# A minibinder against a heavy-metal-associated domain protein

The target is a heavy-metal-associated domain-containing protein from Maribellus, and its sequence here may represent just one domain.

Target sequence: MKKVLFLLLAIGLFACGSAEKKTDAKSAAAAEVTEVSLSIGGMTCEHCVMSVEKGIGSLEGIEAVKVTLSDSTAVVKYNASVLKLDDIKEAVKKRGYEVKSTE

Starting minibinder, 87 residues: SERLRRIREKFERLAEAARNLGFTSEKFKRFARGARRDMDRAIRQENDEVARENLDIFIEYVREYAARGGLSASSRAELEAIIADAQ

Predicted structure:
């Protein structure tokens, strides 16, 4: 008698709930591009400048970085929704330079 | 660490090769002194990632400097072999 098999199929179908993993996609935060100027101590050569530029530029959320040796300044445009000023400062310090001030 | 020691060795070999190939302009010497200071600092801090990046910056500069011309084919081949080993 094959009629019992039909009922088992119905029960089996009822028990299979596909729990979709709700991936909370990190919603694209609204871009909040801001600009900061960092005064950096210990930057005395072009290799130093390029090291700082690479360090800052590798951070997610950086739009632009320009480091100027003559006034020891890094001008950084970044997405403040993604990246914090303290992260930029830490990238500079990690390379062995001092952040003297920010504006 | 052994990675940090290898990075330092690669830097020293490249710096010596550049000197031996006649990279003696004041512009090159200033850059190389800065590269050495940055490398020495990264080594003192035991920061392998920064040391690797400092070497890569120096490699790029040496390659760009050599591209200005004046190297024989054999000298260029020697330099490129040292660069390939440093990468």

The site includes the target's helical residues E46, H47, C48, M50, S51, K54, K94 and R95, along with loop residues C45, G96 and Y97. The binder faces it with helices 2 and 3. All structures and binding outcomes here are computed, not measured. Each step makes one or two swaps in the parent, the best binder so far.

## Helix 2 and the target's loop

What happens with D38→S and R41→E in helix 2? The pair scores far above the start and becomes the parent. Serine keeps a hydrogen bond to target H47 but gives up those to Y97 and the C48 backbone. Glutamate rests against target G96, as arginine did. Elsewhere, binder N54 gains a hydrogen bond to target S51, and binder I57 leaves target K54. An acid may suit the nearby positive target residues, though this step cannot separate the swaps.

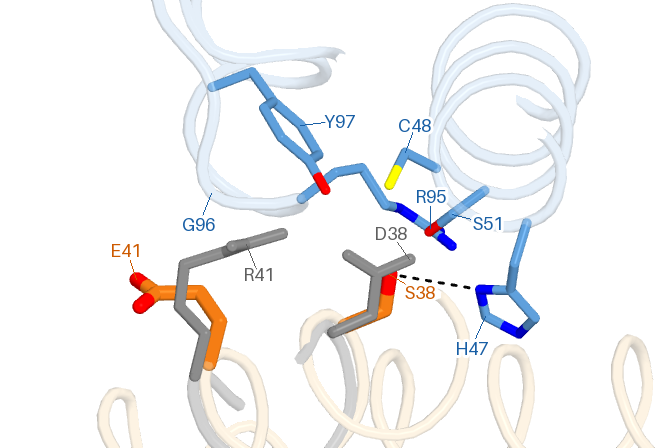
D38→S and R41→E by target H47, C48, G96 and Y97, with old side chains gray, new ones orange and target residues blue. Each close-up shows one of several predicted models, with close polar atoms joined by dashes; only those that persist from model to model count as bonds in the text.

## Helix 3 and its surroundings

How do V50→A and N54→H in helix 3 fare? They are predicted to weaken binding greatly, and the parent stays. Valine had leaned on target R95, while asparagine hydrogen-bonded to target S51 and, through a backbone contact, H47. The variant has no reliable placement, so either lost packing or histidine's bulk could be responsible.

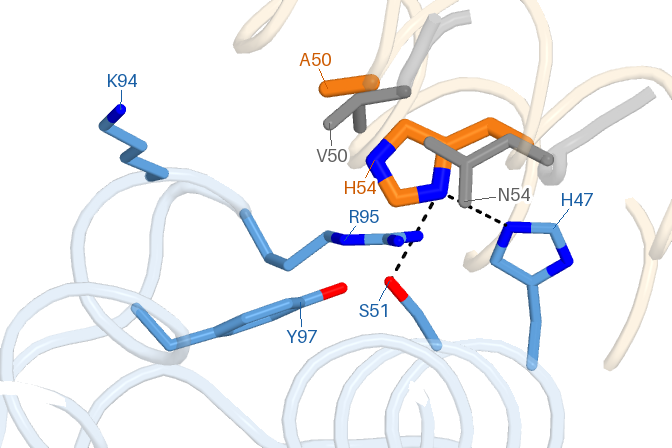
V50→A and N54→H near target H47, S51 and R95.

What does E53→D, a shorter acid in helix 3, do? It scores below the parent and is set aside. Glutamate lies against target K54 and forms a salt bridge with R95, whereas aspartate bridges to both. These contacts do not explain the drop.

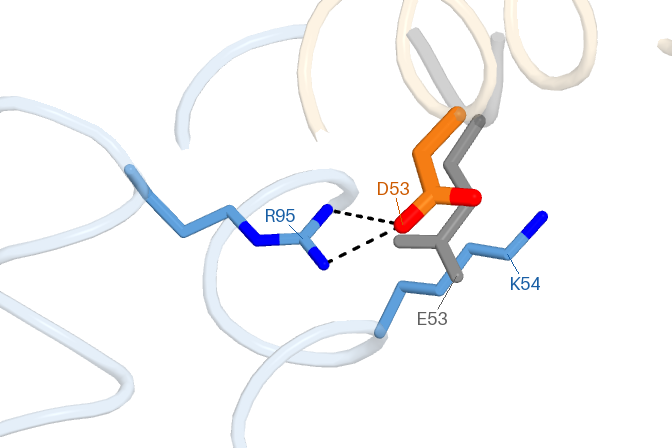
E53→D beside target K54 and R95.

What follows from E41→T in helix 2 with N54→D in helix 3? Predicted binding weakens, so neither is kept. Threonine still touches target G96, and aspartate retains asparagine's contacts while adding a salt bridge to target R95. Binder R37 reaches target G42, and binder S38 trades its hydrogen bond to target H47 for bonds to S51 and the R95 backbone. Losing that H47 bond, or the charge at binder position 41, may outweigh the additions.

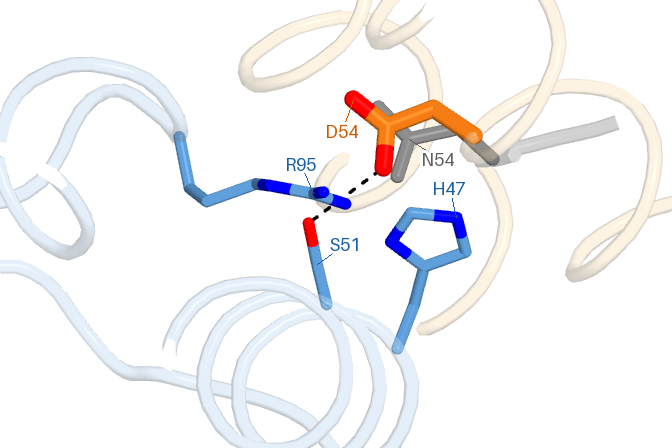
N54→D among target H47, S51 and R95.

## The margins of the interface

Does F28→L in helix 2 change anything? It scores about level with the parent, which is retained. Neither side chain makes lasting contact with the target, consistent with the unchanged result.

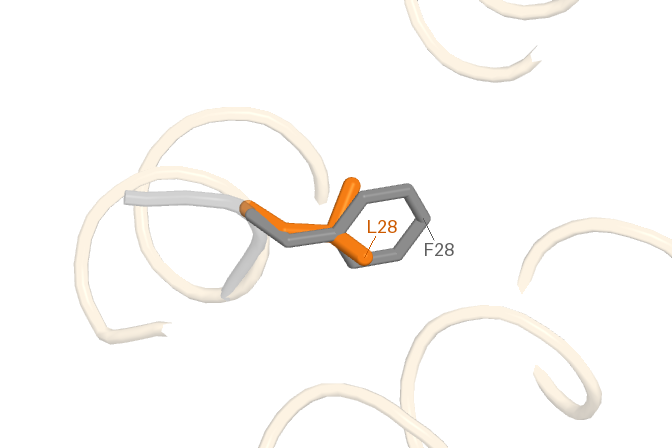
F28→L, with no target residue near enough to draw.

How does N47→D in a binder loop turn out? The swap is predicted to weaken binding and is dropped. Asparagine only grazes target K94, while aspartate forms a salt bridge with it. That leaves the loss unexplained, although exposed salt bridges often contribute little in water.

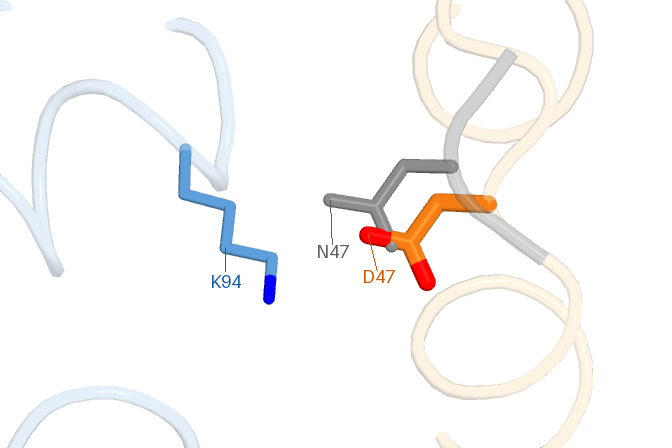
N47→D next to target K94.

## Both helices around target H47

What comes of F31→Q and A35→L in helix 2? Together they score far below the parent and are discarded. In the parent, phenylalanine covers target E46, H47 and M50, and alanine sits against H47. No dependable complex emerges for the variant. Glutamine may sacrifice nonpolar packing, leucine may crowd the histidine, or both.

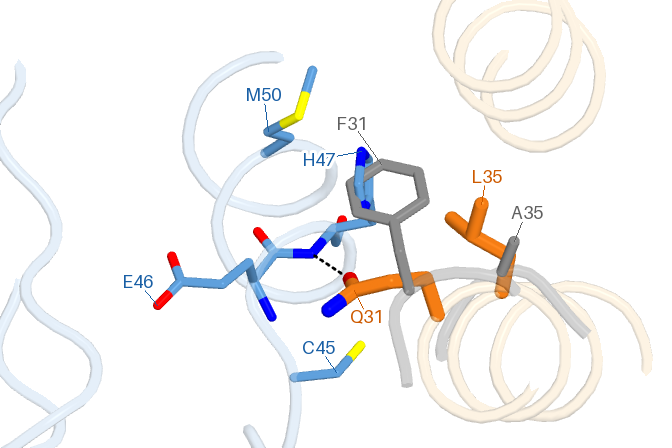
F31→Q and A35→L by target E46, H47 and M50.

How does helix 3 take V50→W with N54→L? Predicted binding weakens sharply, leaving the parent in place. The binder docks differently: tryptophan lies against target K94 and hydrogen-bonds to its backbone, replacing valine's contact with R95. Leucine meets target R95 instead of H47 and S51, and its side chain cannot hydrogen-bond. Added bulk or lost polarity could drive the shift.

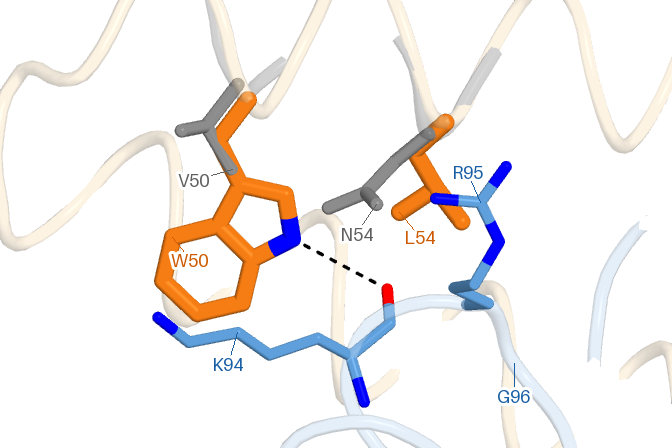
V50→W and N54→L near target K94, R95 and G96, with the old binder overlaid on the new pose.

What about G34→W in helix 2 with F58→S in helix 3? This variant scores far below the parent and is not kept. Glycine had brushed target C45, H47 and C48, and phenylalanine had lightly touched H47. The new binder cannot be placed with confidence. Tryptophan may not fit, or serine may remove support between the binder's helices.

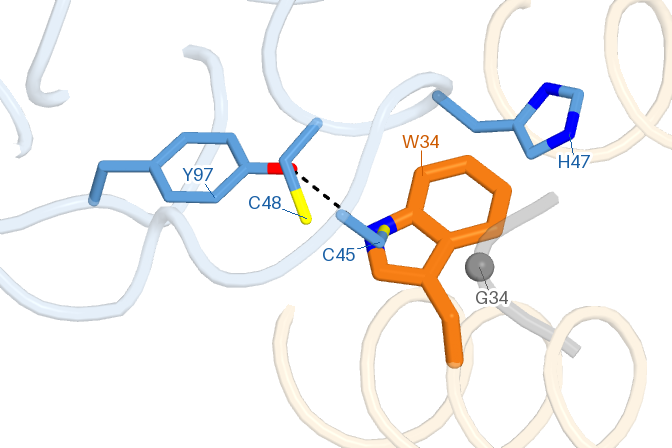
G34→W beside target C45, H47, C48 and Y97.

Where do F31→L in helix 2 and F58→T in helix 3 lead? They are predicted to weaken binding greatly, so the parent stands. One ring had spanned target E46, H47 and M50, and the other had skimmed H47. Without them, the binding arrangement is uncertain. Leucine preserves nonpolar character, but that is not enough in this pairing.

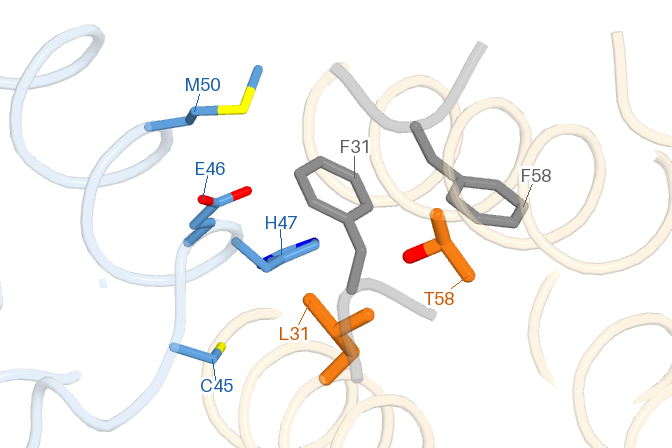
F31→L and F58→T near target E46, H47 and M50.

What results from S38→D in helix 2 with E53→D in helix 3? The combination scores above the parent and replaces it. Where serine bonded only to target H47, aspartate hydrogen-bonds to H47, Y97 and the C48 backbone. Binder D53 adds a salt bridge to target K54 beside the one to R95. Because E53→D alone scores below the same parent, the gain points to D38, presumably through its wider bonding network. That also suggests R41→E drives the first step's gain.

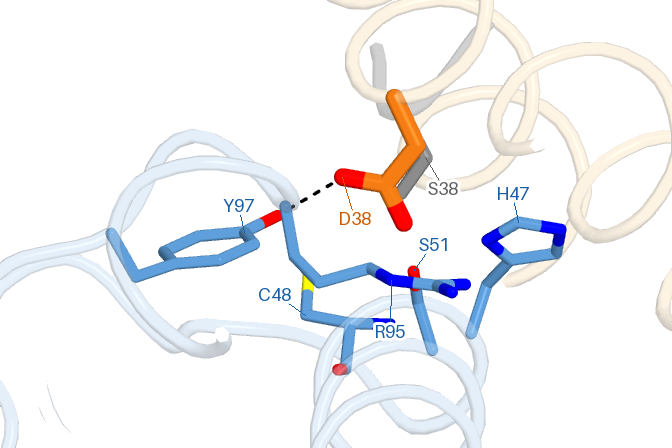
S38→D among target H47, C48 and Y97.

## Along helix 2

What does A35→L do by itself? It scores far below the new parent and is rejected. Alanine fits against target H47, whereas the leucine variant finds no convincing position on the target. The space probably admits only a small side chain.

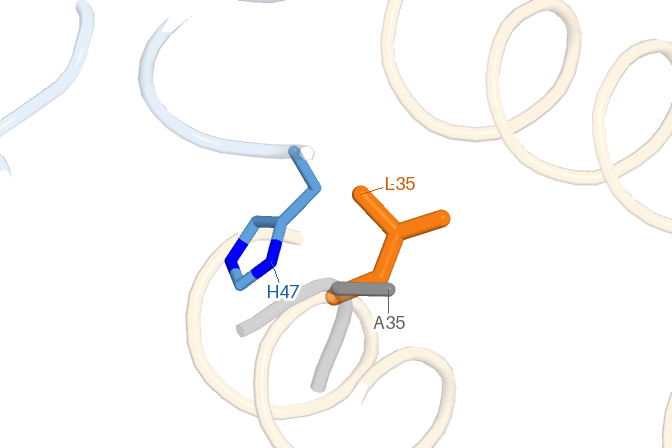
A35→L next to target H47.

How do the charge reversals K27→E and E41→R fare? A large weakening of binding is predicted, and neither carries forward. Binder position 27 has no persistent target contact either way. Arginine keeps glutamate's contact with target G96 and adds packing and a hydrogen bond to Y97. The contacts do not account for the loss, though repulsion from target K94 and R95 might.

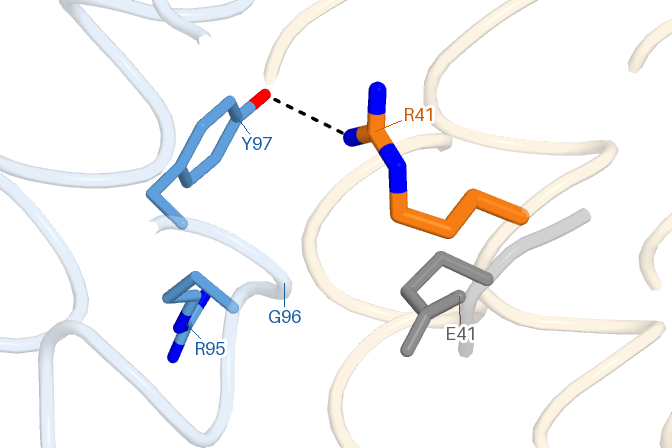
E41→R by target R95, G96 and Y97.

What is the effect of A35→K? The design scores far below the parent, so alanine stays. Its close contact with target H47 gives way to a complex that cannot be modelled reliably. Since charged lysine and nonpolar leucine both fare poorly, size is the likely shared problem.

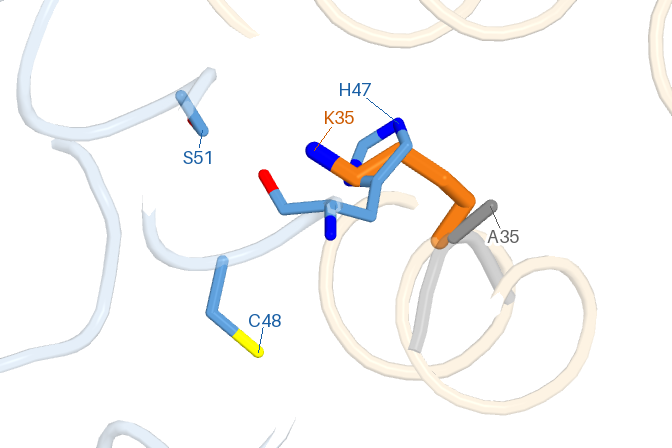
A35→K near target H47, C48 and S51, with the variant overlaid on the earlier design's pose.

What if E41→R comes with V62→S in helix 3? The pair is predicted to weaken binding greatly and is left behind. Glutamate had rested on target G96, but arginine merely grazes R95, G96 and Y97. Binder position 62 makes no regular target contact in either form. Binder Y61 takes over from F31 against target M50, while the D53 bridge to target K54 and the N54 bond to target S51 disappear. Arginine is again a suspect, although serine could disturb the binder's fold.

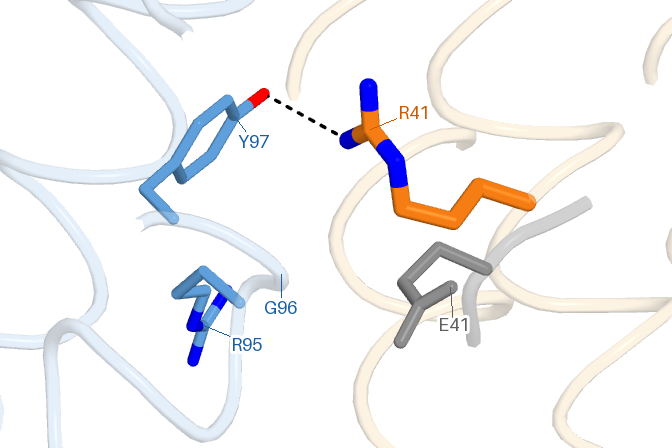
E41→R alongside target R95, G96 and Y97.

Does M39→I make a difference? It is predicted to strengthen binding, and this design becomes the parent. Neither methionine nor isoleucine consistently touches the target, so contacts offer no explanation. Better packing within the binder is one possibility.

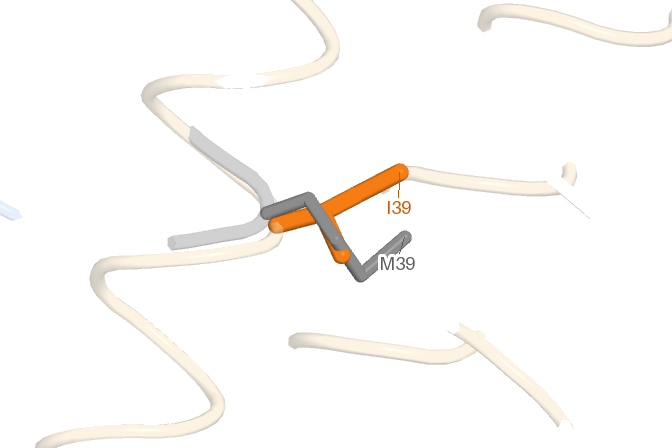
M39→I, with no target residue close enough to show.

## The face toward target M50 and K54

How does D53→A in helix 3 compare? It scores below the parent, which keeps its aspartate. Alanine still touches target K54, and binder I57 now does too, but the salt bridges to target K54 and R95 are gone. Nonpolar contact apparently cannot replace that charge pairing.

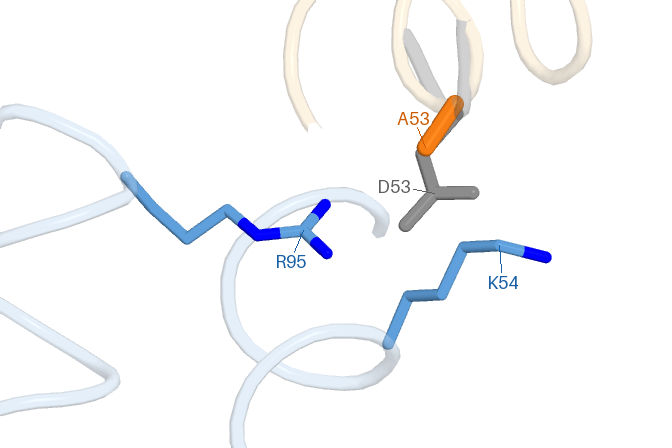
D53→A beside target K54 and R95.

What does Y61→Q in helix 3 bring? Predicted binding is essentially unchanged, and the parent remains. Tyrosine has no stable target contact and glutamine only brushes target M50, suggesting that neither contributes much.

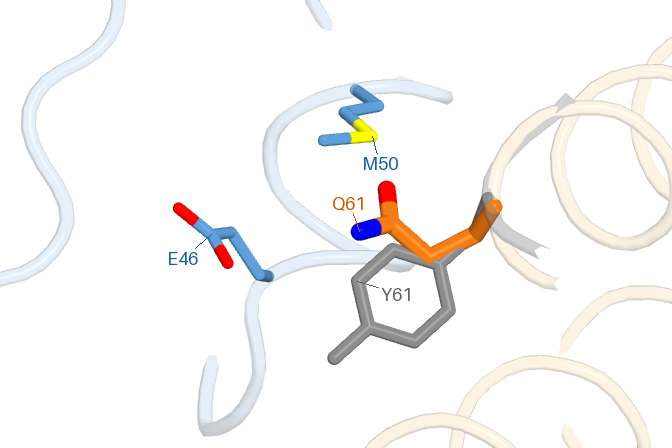
Y61→Q near target E46 and M50.

How do F31→V in helix 2 and F58→L in helix 3 perform? They score far below the parent and are not adopted. Both rings are removed, one from against target E46, H47 and M50 and one from the edge of H47, and no trustworthy docking results. Both replacements are nonpolar, so ring size or shape probably matters at one or both positions.

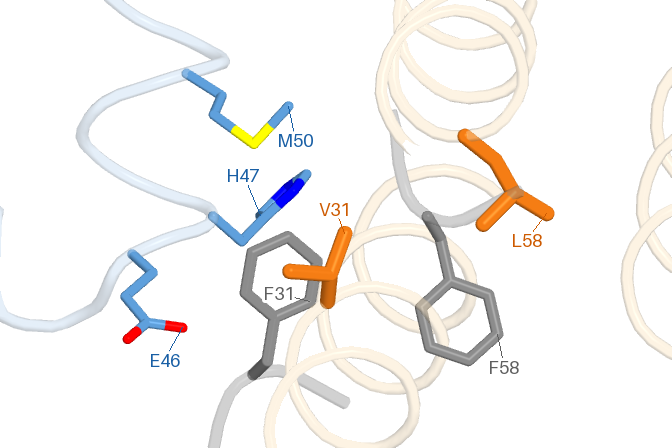
F31→V and F58→L by target E46, H47 and M50.

## The whole interface

The best design comes from the M39→I step. It differs from the start by M39→I, R41→E and E53→D, scores far above it, and has a confidently predicted interface.

Final sequence: SERLRRIREKFERLAEAARNLGFTSEKFKRFARGARRDIDEAIRQENDEVARDNLDIFIEYVREYAARGGLSASSRAELEAIIADAQ

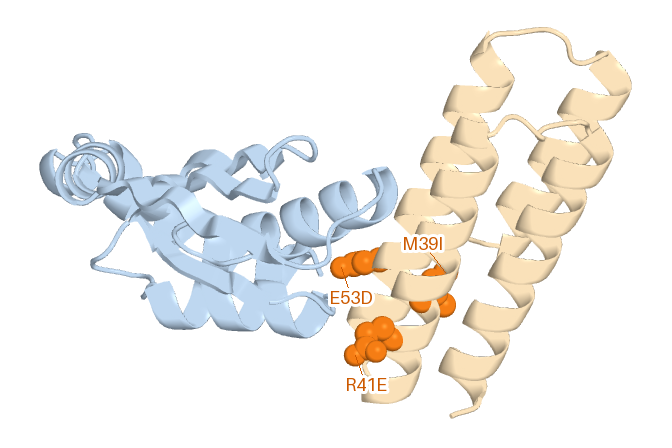
The final complex, with the target pale blue, the binder pale orange and side chains that differ from the start as orange spheres.

The predictions favor a binder that closely surrounds target H47. Helix 2 supplies an aromatic ring at 31, a small alanine at 35, and an aspartate at 38 that hydrogen-bonds to target H47 and Y97. Helix 3 adds asparagine at 54 for hydrogen bonding and isoleucine at 57 for packing, though no swap tests the latter. Toward the target's positive residues, the favored binder has acids at 41 and 53 and a compact valine at 50. Away from direct contact, isoleucine is preferred to methionine at 39.

The same predictions argue against a large side chain at binder position 35, removing the acid at 53, or aspartate at 47. Evidence from paired swaps alone also discourages arginine at 41, tryptophan at 34, and replacing F31, V50, N54 or F58. An extra salt bridge or hydrogen bond does not by itself ensure stronger predicted binding.